Designing a minibinder for a DUF427 domain-containing protein

Our target is a DUF427 domain-containing protein: MRSHMQNTVKTVKIPGPDHPITVTKSPSHIVVVVAGKVIADTRNALVLREASYPEVLYIPREDADMAQLERTSHATYCPYKGECSYYSIPAGGDRSLNAVWTYENPYDAVSAIKGHLAFYPDRVDAIRIQPG

We start from this minibinder: QREEILKILREEIPEYYDPPLTLLRIYVAEGRPEALKKAIENGIKVYGEDDEEARELFKKILEEVERIFRQ

Every structure and every change in binding we look at is predicted, not measured.

Step 1. We begin with three binder substitutions: Asp18→Glu, Arg25→Trp and Ala39→Leu. Asp18, in a loop, forms a salt bridge with target Lys81 and a hydrogen bond with target Tyr103. Arg25, on helix 2, pairs with target Asp122, and Ala39, on helix 3, rests against target Tyr53. The combination is likely a setback, so we keep the starting design. No reliable binding position emerges, which leaves us unable to single out a cause.

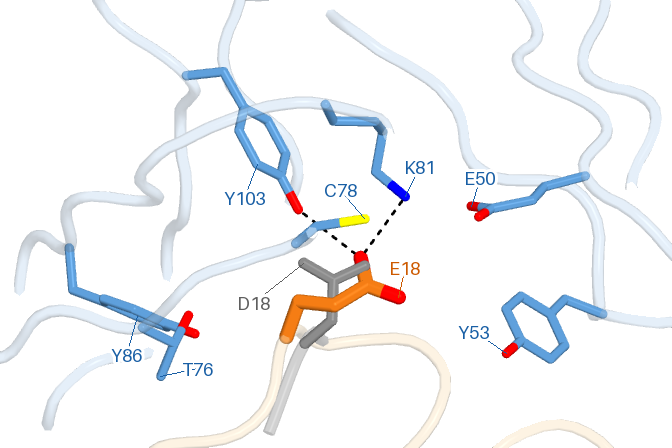
Asp18→Glu with target Glu50, Cys78, Lys81 and Tyr103; in close-ups, the old side chain is gray, the new one orange and target residues blue. Here and below, any dashes link polar atoms that lie close in one sampled model; the text goes by what most predictions agree on, which may be fewer bonds.

Step 2. Glu15→Asp shortens a loop residue that only brushes target His74 and Thr76. This variant is predicted to be a stronger binder, and it becomes the best design so far. Asp15 settles against target His74, with a backbone hydrogen bond, and binder Val46 gains a backbone bond to target Lys13. The charge is unchanged, so the shorter side chain probably lets the loop sit closer.

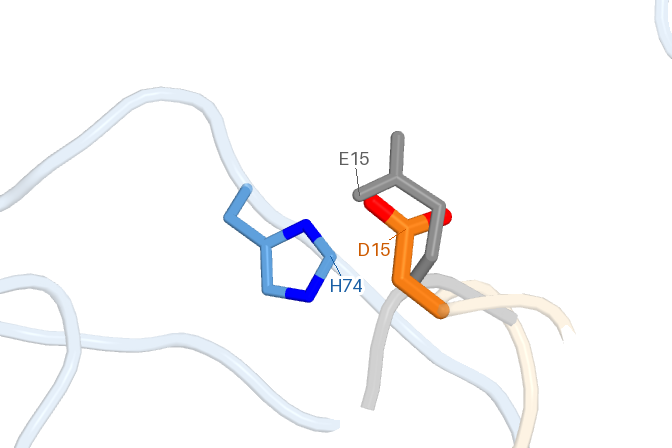
Glu15→Asp beside target His74.

Step 3. Now take Tyr16→Asn, Asp18→Ile and Asn42→Phe. In the loop, Tyr16 leans on target His4 and Asp18 pairs with target Lys81; on helix 3, Asn42 hydrogen-bonds to target His19 and Tyr53. The complex is likely far looser than with the best design so far. Its geometry is uncertain, but neither isoleucine nor phenylalanine can supply the polar bonds of the side chain it replaces.

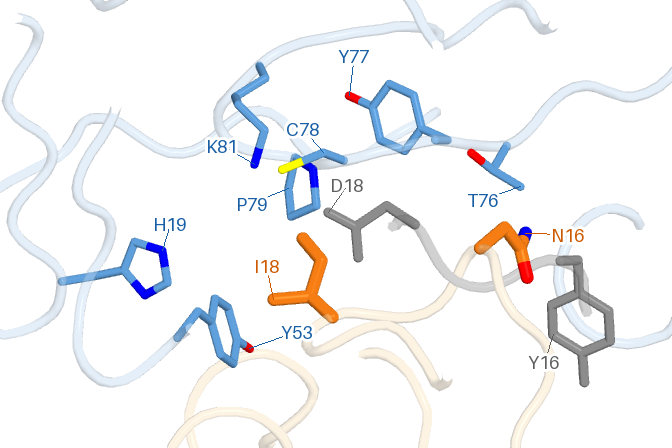
Asp18→Ile and Tyr16→Asn, overlaid on the earlier design's pose, with target Thr76, Cys78 and Lys81.

Step 4. Next come Tyr16→Glu, Arg25→Gln and Tyr27→Phe. Tyr16 touches target His4, Arg25 pairs with target Asp122, and Tyr27, on helix 2, hydrogen-bonds to the target backbone at Ser52 and Tyr53. This is likely a setback. Phe27 keeps the ring contacts but has no hydroxyl for those bonds, Gln25 gives up the salt bridge, and Glu16 leaves target His4. Any of these losses could contribute.

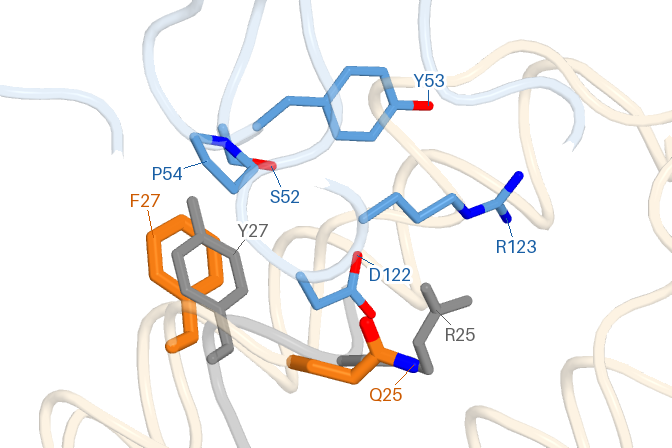
Tyr27→Phe and Arg25→Gln with target Ser52, Tyr53, Pro54 and Asp122.

Step 5. Consider Tyr16→Gln, Tyr17→Asn and Lys38→Ser. Tyr16 lies against target His4, Tyr17 grazes target Thr76, and Lys38, on helix 3, has a backbone hydrogen bond with target Ser52. We get a much weaker predicted binder. Yet Ser38 still bonds to target Ser52, and binder Asp15 gains a salt bridge to target Arg123. The His4 contact goes, and the aromatic rings may also support the binder's loop, though the contacts do not establish that.

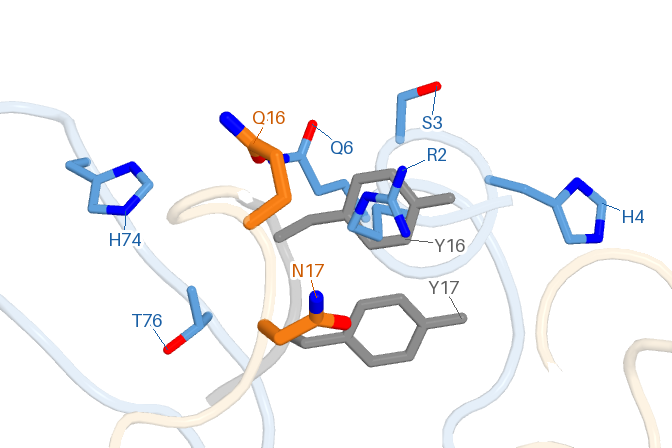
Tyr16→Gln and Tyr17→Asn with target His4, His74 and Thr76.

Step 6. Further along the binder, we have Val46→Ile, Glu49→Asp and Ala54→Glu. On helix 3, Val46 sits against target Pro79 and Tyr80, and Glu49 pairs with target Lys13; Ala54, on helix 4, has no lasting contact. The complex is likely much looser. Asp49 keeps the salt bridge, but Ile46 loses target Tyr80 and the backbone bond to target Lys13, reaching target His19 and Tyr53 instead. It may crowd binder Asn42, whose hydrogen bond to that Tyr53 disappears.

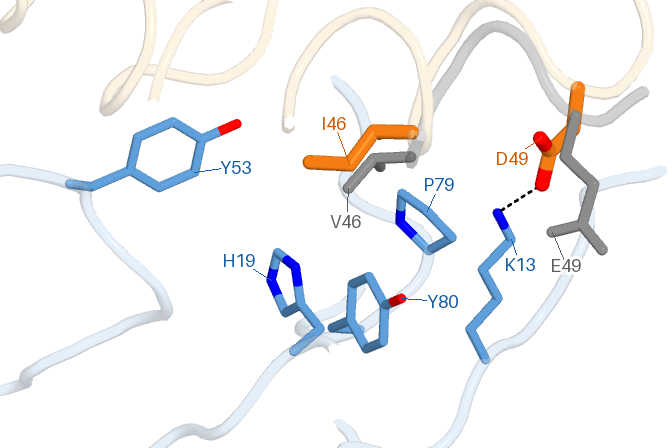
Val46→Ile and Glu49→Asp with target Lys13, His19, Tyr53, Pro79 and Tyr80.

Step 7. Pro19→Ile changes a residue at the start of helix 2, nestled among target Cys84, Trp101 and Tyr120. It is likely a large setback. Isoleucine keeps those neighbors and adds target Tyr86, but binder Leu23, Lys38 and Asn42 lose contacts along target Ser52 to Pro54. Proline's compact, rigid ring apparently fits this aromatic patch while letting the rest of the binder seat itself.

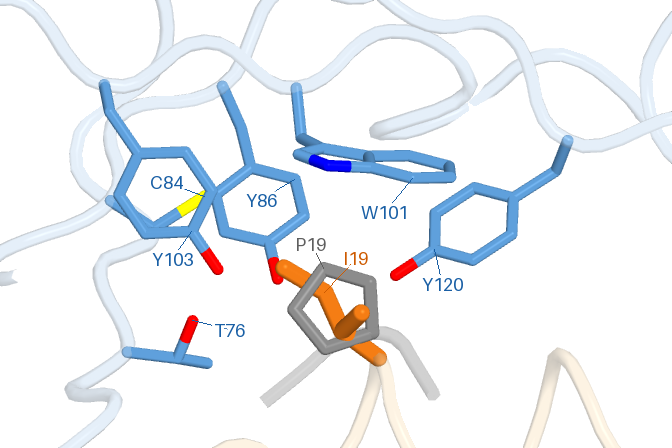
Pro19→Ile among target Cys84, Tyr86, Trp101 and Tyr120.

Step 8. Here Pro19→Ile comes with Asp15→Glu and Tyr27→His. Pro19 occupies the aromatic patch, Asp15 holds target His74, and Tyr27 bonds to the target backbone. The variant is expected to bind far more weakly. It cannot be placed dependably on the target, so we have no new contacts to read, although the isoleucine alone was enough for a large predicted loss.

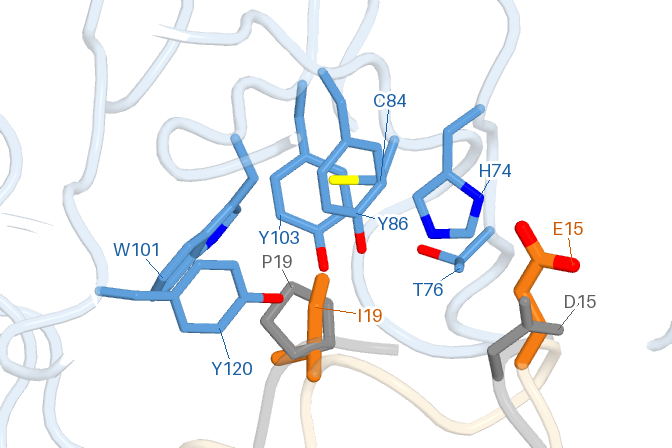
Pro19→Ile and Asp15→Glu with target His74, Cys84, Trp101 and Tyr120.

Step 9. Ala35→Leu, Glu41→Lys and Gly43→Ala all lie on helix 3. Ala35 skims target Ser52, Gly43 skims target Tyr53, and Glu41 has no regular target partner. The complex is likely tighter, and all three substitutions join the best design so far. Their contacts are essentially unchanged and do not explain the gain. Perhaps alanine steadies the helix better than flexible glycine, but we cannot separate the three effects.

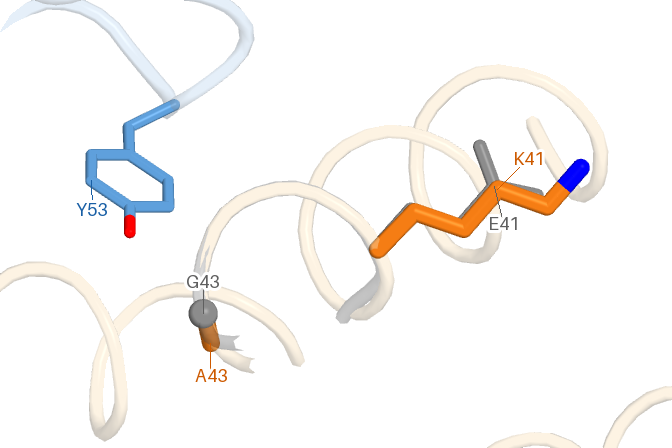
Gly43→Ala and Glu41→Lys with target Tyr53.

Step 10. Now we pair Thr22→Tyr with Phe69→Leu. Thr22, on helix 2, touches target Tyr120, while Phe69, on helix 4, is outside the interface. This is likely a large improvement, and we carry both forward. Tyr22 still meets target Tyr120 and extends to target Asp122 and Arg123, lying against them and hydrogen-bonding to them. Binder Arg25 also no longer sits near that like-charged Arg123. The longer reach at position 22 is a plausible reason, although Leu69 may contribute.

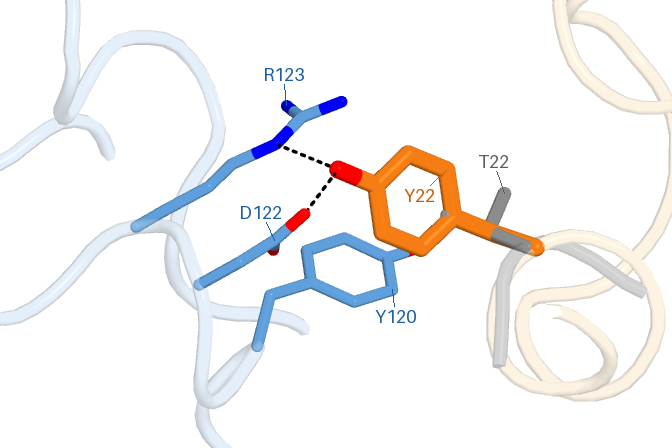
Thr22→Tyr with target Tyr120, Asp122 and Arg123.

Step 11. Leu21→Arg, Leu23→Arg and Ala39→Glu introduce charges on helices 2 and 3. Leu21 and Ala39 rest on target Tyr53, and Leu23 on target Pro54, Trp101 and Tyr120. The result is a far weaker predicted binder. The whole binder shifts: Arg21 leaves the interface, Arg23 loses target Trp101 and Tyr120, and Asp15 lets go of target His74, though Glu39 stays against target Tyr53. These largely nonpolar surfaces probably offer little compensation for burying a charge.

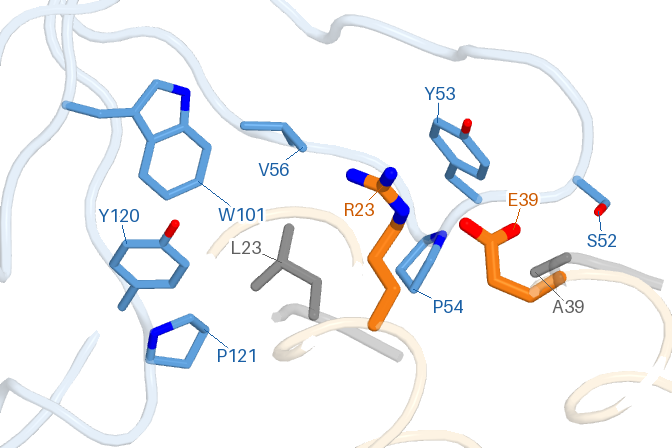
Leu23→Arg and Ala39→Glu with target Tyr53, Pro54, Trp101 and Tyr120.

Step 12. With Lys38→Arg and Ala43→Thr, we change a lysine lying against target Ser52 and an alanine just within reach of target Tyr53. The complex is likely looser. Arg38 keeps its contact and Thr43 gains a hydrogen bond to target Tyr53, but binder Asn42 no longer packs against that ring, and binder Tyr22 loses target Arg123. The new bond seems to come at the expense of the wider fit.

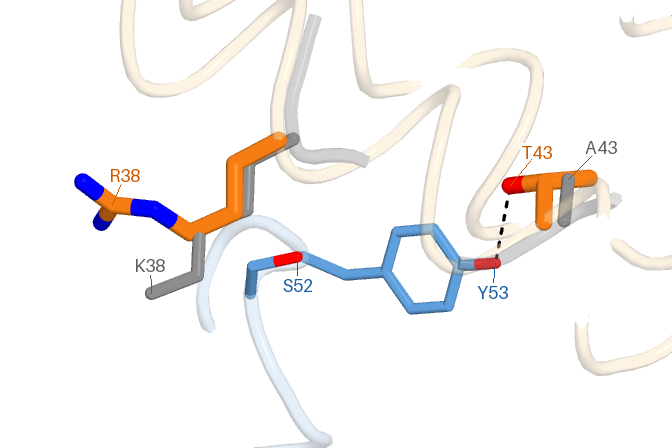
Lys38→Arg and Ala43→Thr beside target Ser52 and Tyr53.

Step 13. Back on helix 2, we have Pro19→Leu and Tyr22→Asp. Pro19 touches target Cys84, Trp101 and Tyr120, and Tyr22 spans target Tyr120, Asp122 and Arg123. The pair is likely a major setback. Asp22 forms a salt bridge with target Arg123, but Leu19 now meets target Trp101 and Tyr103, and binder Asp18 loses its bonds to target Lys81 and Tyr103. As in step 7, replacing the proline may unseat other residues.

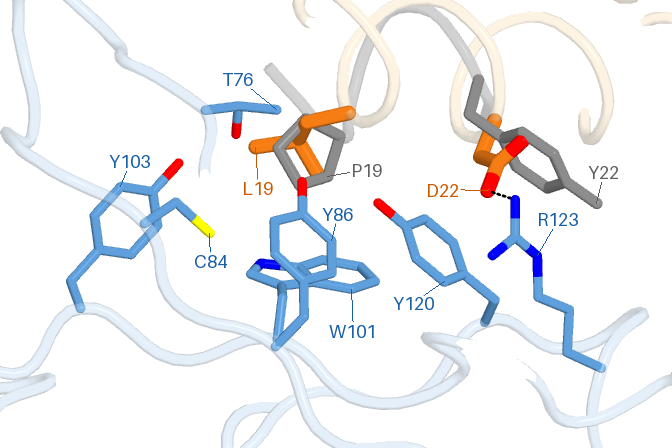
Pro19→Leu and Tyr22→Asp with target Trp101, Tyr103, Tyr120 and Arg123.

Step 14. Asp18→Arg reverses the charge of a loop residue that bonds to target Lys81 and Tyr103 but also sits near the target's negative Glu50. Predicted binding is much weaker. Arg18 makes only glancing contact with target Tyr86 and Tyr120, and binder Asp15 comes away from target His74. We can infer that the aspartate's bonds outweigh any repulsion from the nearby acid.

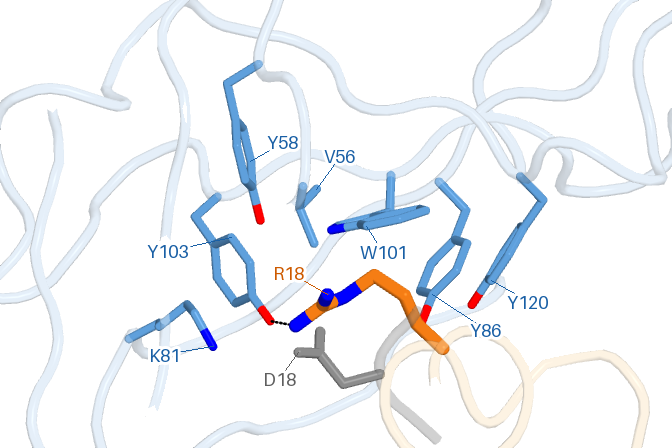
Asp18→Arg, with the old binder overlaid on the new pose, and target Lys81, Tyr86, Tyr103 and Tyr120.

Step 15. Next are Leu23→Lys and Asp51→Ala. Leu23 lies among target Pro54, Trp101 and Tyr120; Asp51, in a loop, has no persistent target contact at this stage. The complex is likely far looser. Lys23 turns from target Trp101 and Tyr120 toward target Tyr53, and binder Asp15 and Asp18 rearrange their contacts. The resemblance to arginine in step 11 suggests that position 23 needs a hydrophobic side chain, though neither substitution appears alone.

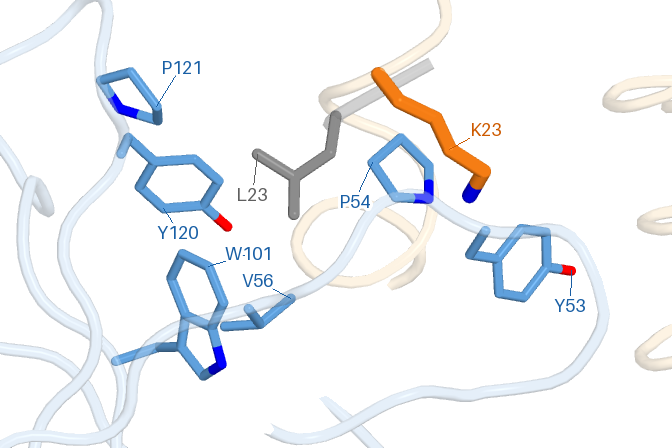
Leu23→Lys with target Tyr53, Pro54, Trp101 and Tyr120.

Step 16. Take Tyr27→Leu and Glu49→Trp. Tyr27 lies along target Ser52, Tyr53 and Pro54, bonding to the backbone there, and Glu49 pairs with target Lys13. This is likely a large setback. Leu27 reaches only target Pro54, while Trp49 rests against target Lys13 without a salt bridge. As in step 4, nonpolar contact seems a poor exchange for well-placed polar bonds.

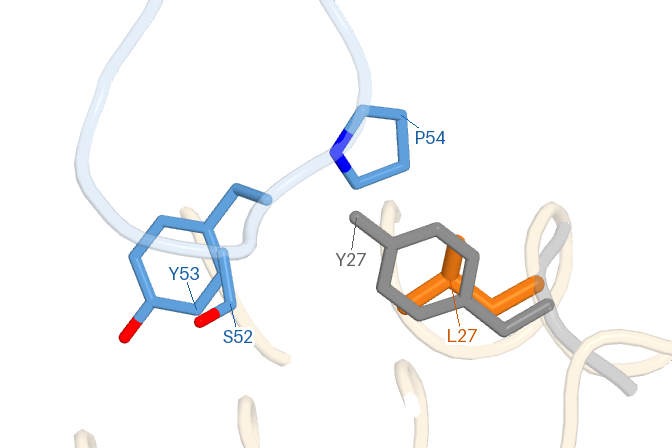
Tyr27→Leu with target Ser52, Tyr53 and Pro54.

Step 17. Glu53→Pro alters a residue early in binder helix 4 that lightly touches target Ser3. The variant is predicted to be a weaker binder than the best design so far. Pro53 has no stable target contact. So faint a lost contact explains little; proline may instead constrain the local backbone unfavorably.

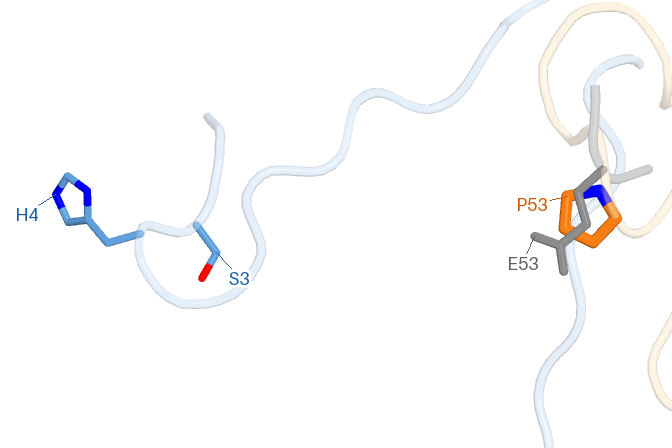
Glu53→Pro with target Ser3 and His4.

Step 18. Tyr17→Arg and Arg25→Tyr both sit at the rim of the interface, where Tyr17 grazes target Thr76 and Tyr86, and Arg25 now only brushes target Asp122. The complex is likely much looser. Arg17 keeps the same faint contacts, and Tyr25 actually gains packing and a backbone hydrogen bond at target Asp122, so the contacts do not account for the loss. Step 5 also removes Tyr17, which hints at a role in shaping the loop.

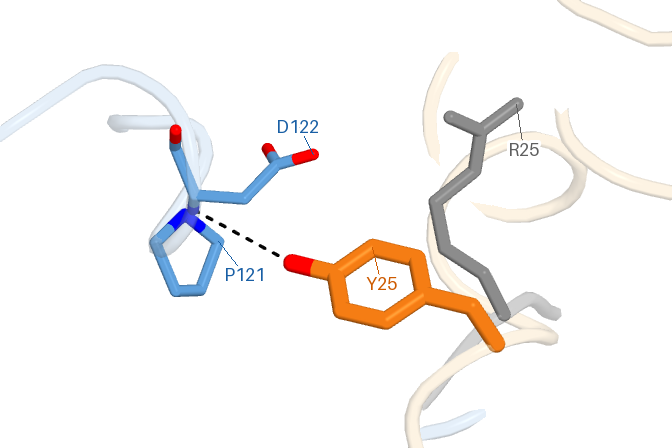
Arg25→Tyr beside target Pro121 and Asp122.

Step 19. Tyr22→Lys replaces the tyrosine that touches target Tyr120 and hydrogen-bonds to target Asp122 and Arg123. This is likely a wash, and we keep tyrosine. Lys22 retains only the contact with target Tyr120, so those hydrogen bonds appear dispensable. What tyrosine and lysine share, and threonine lacks, is a long side chain, which may cover the target's ring better.

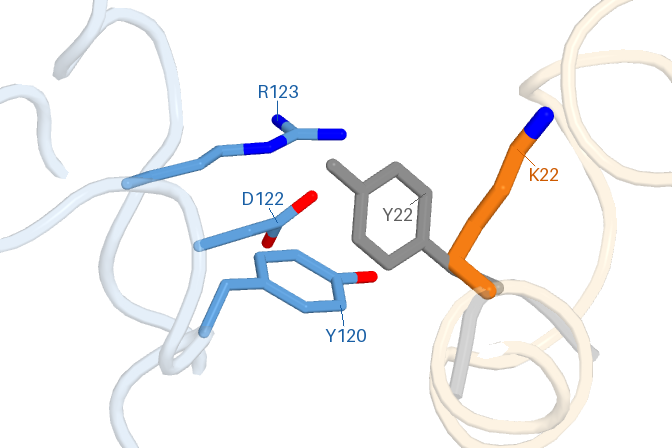
Tyr22→Lys with target Tyr120, Asp122 and Arg123.

The best design overall is the one from step 10, predicted to bind far better than our starting point, with a confidently modelled interface. It carries Glu15→Asp, Thr22→Tyr, Ala35→Leu, Glu41→Lys, Gly43→Ala and Phe69→Leu.

Here is its sequence: QREEILKILREEIPDYYDPPLYLLRIYVAEGRPELLKKAIKNAIKVYGEDDEEARELFKKILEEVERILRQ

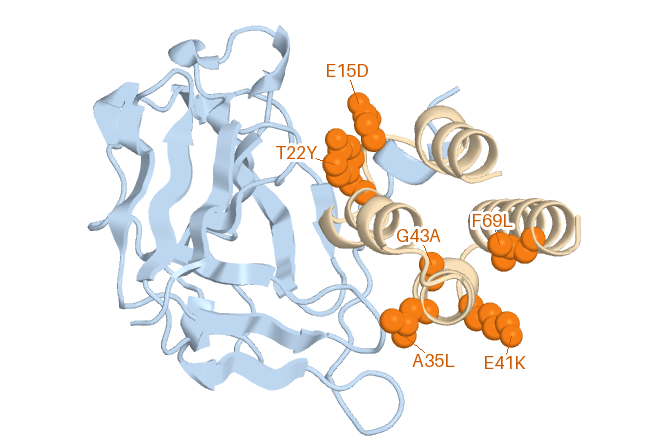
The whole final complex, with the target pale blue, the binder pale orange and side chains that differ from the start as orange spheres.

So what does this target want from a binder? In the loop, the predictions favor short acidic residues: Asp15 against target His74, and Asp18 bonded to target Lys81 and Tyr103. On helix 2, they favor compact Pro19 and hydrophobic Leu23 against target Trp101 and Tyr120, a long side chain such as tyrosine or lysine at position 22, and Tyr27, whose hydroxyl reaches the target backbone. On helix 3, where all our evidence comes from combined substitutions, they favor alanines at 39 and 43 and polar Asn42 around target Tyr53, Val46 against target Tyr80, and an acid at 49 facing target Lys13.

The predictions argue against replacing binder Pro19, putting positive charge at binder positions 18 or 23, or crowding target Tyr53, and more tentatively against removing the binder's loop tyrosines or placing proline at its position 53. Above all, they favor preserving the fit of the whole interface, because a new local contact often comes with losses elsewhere.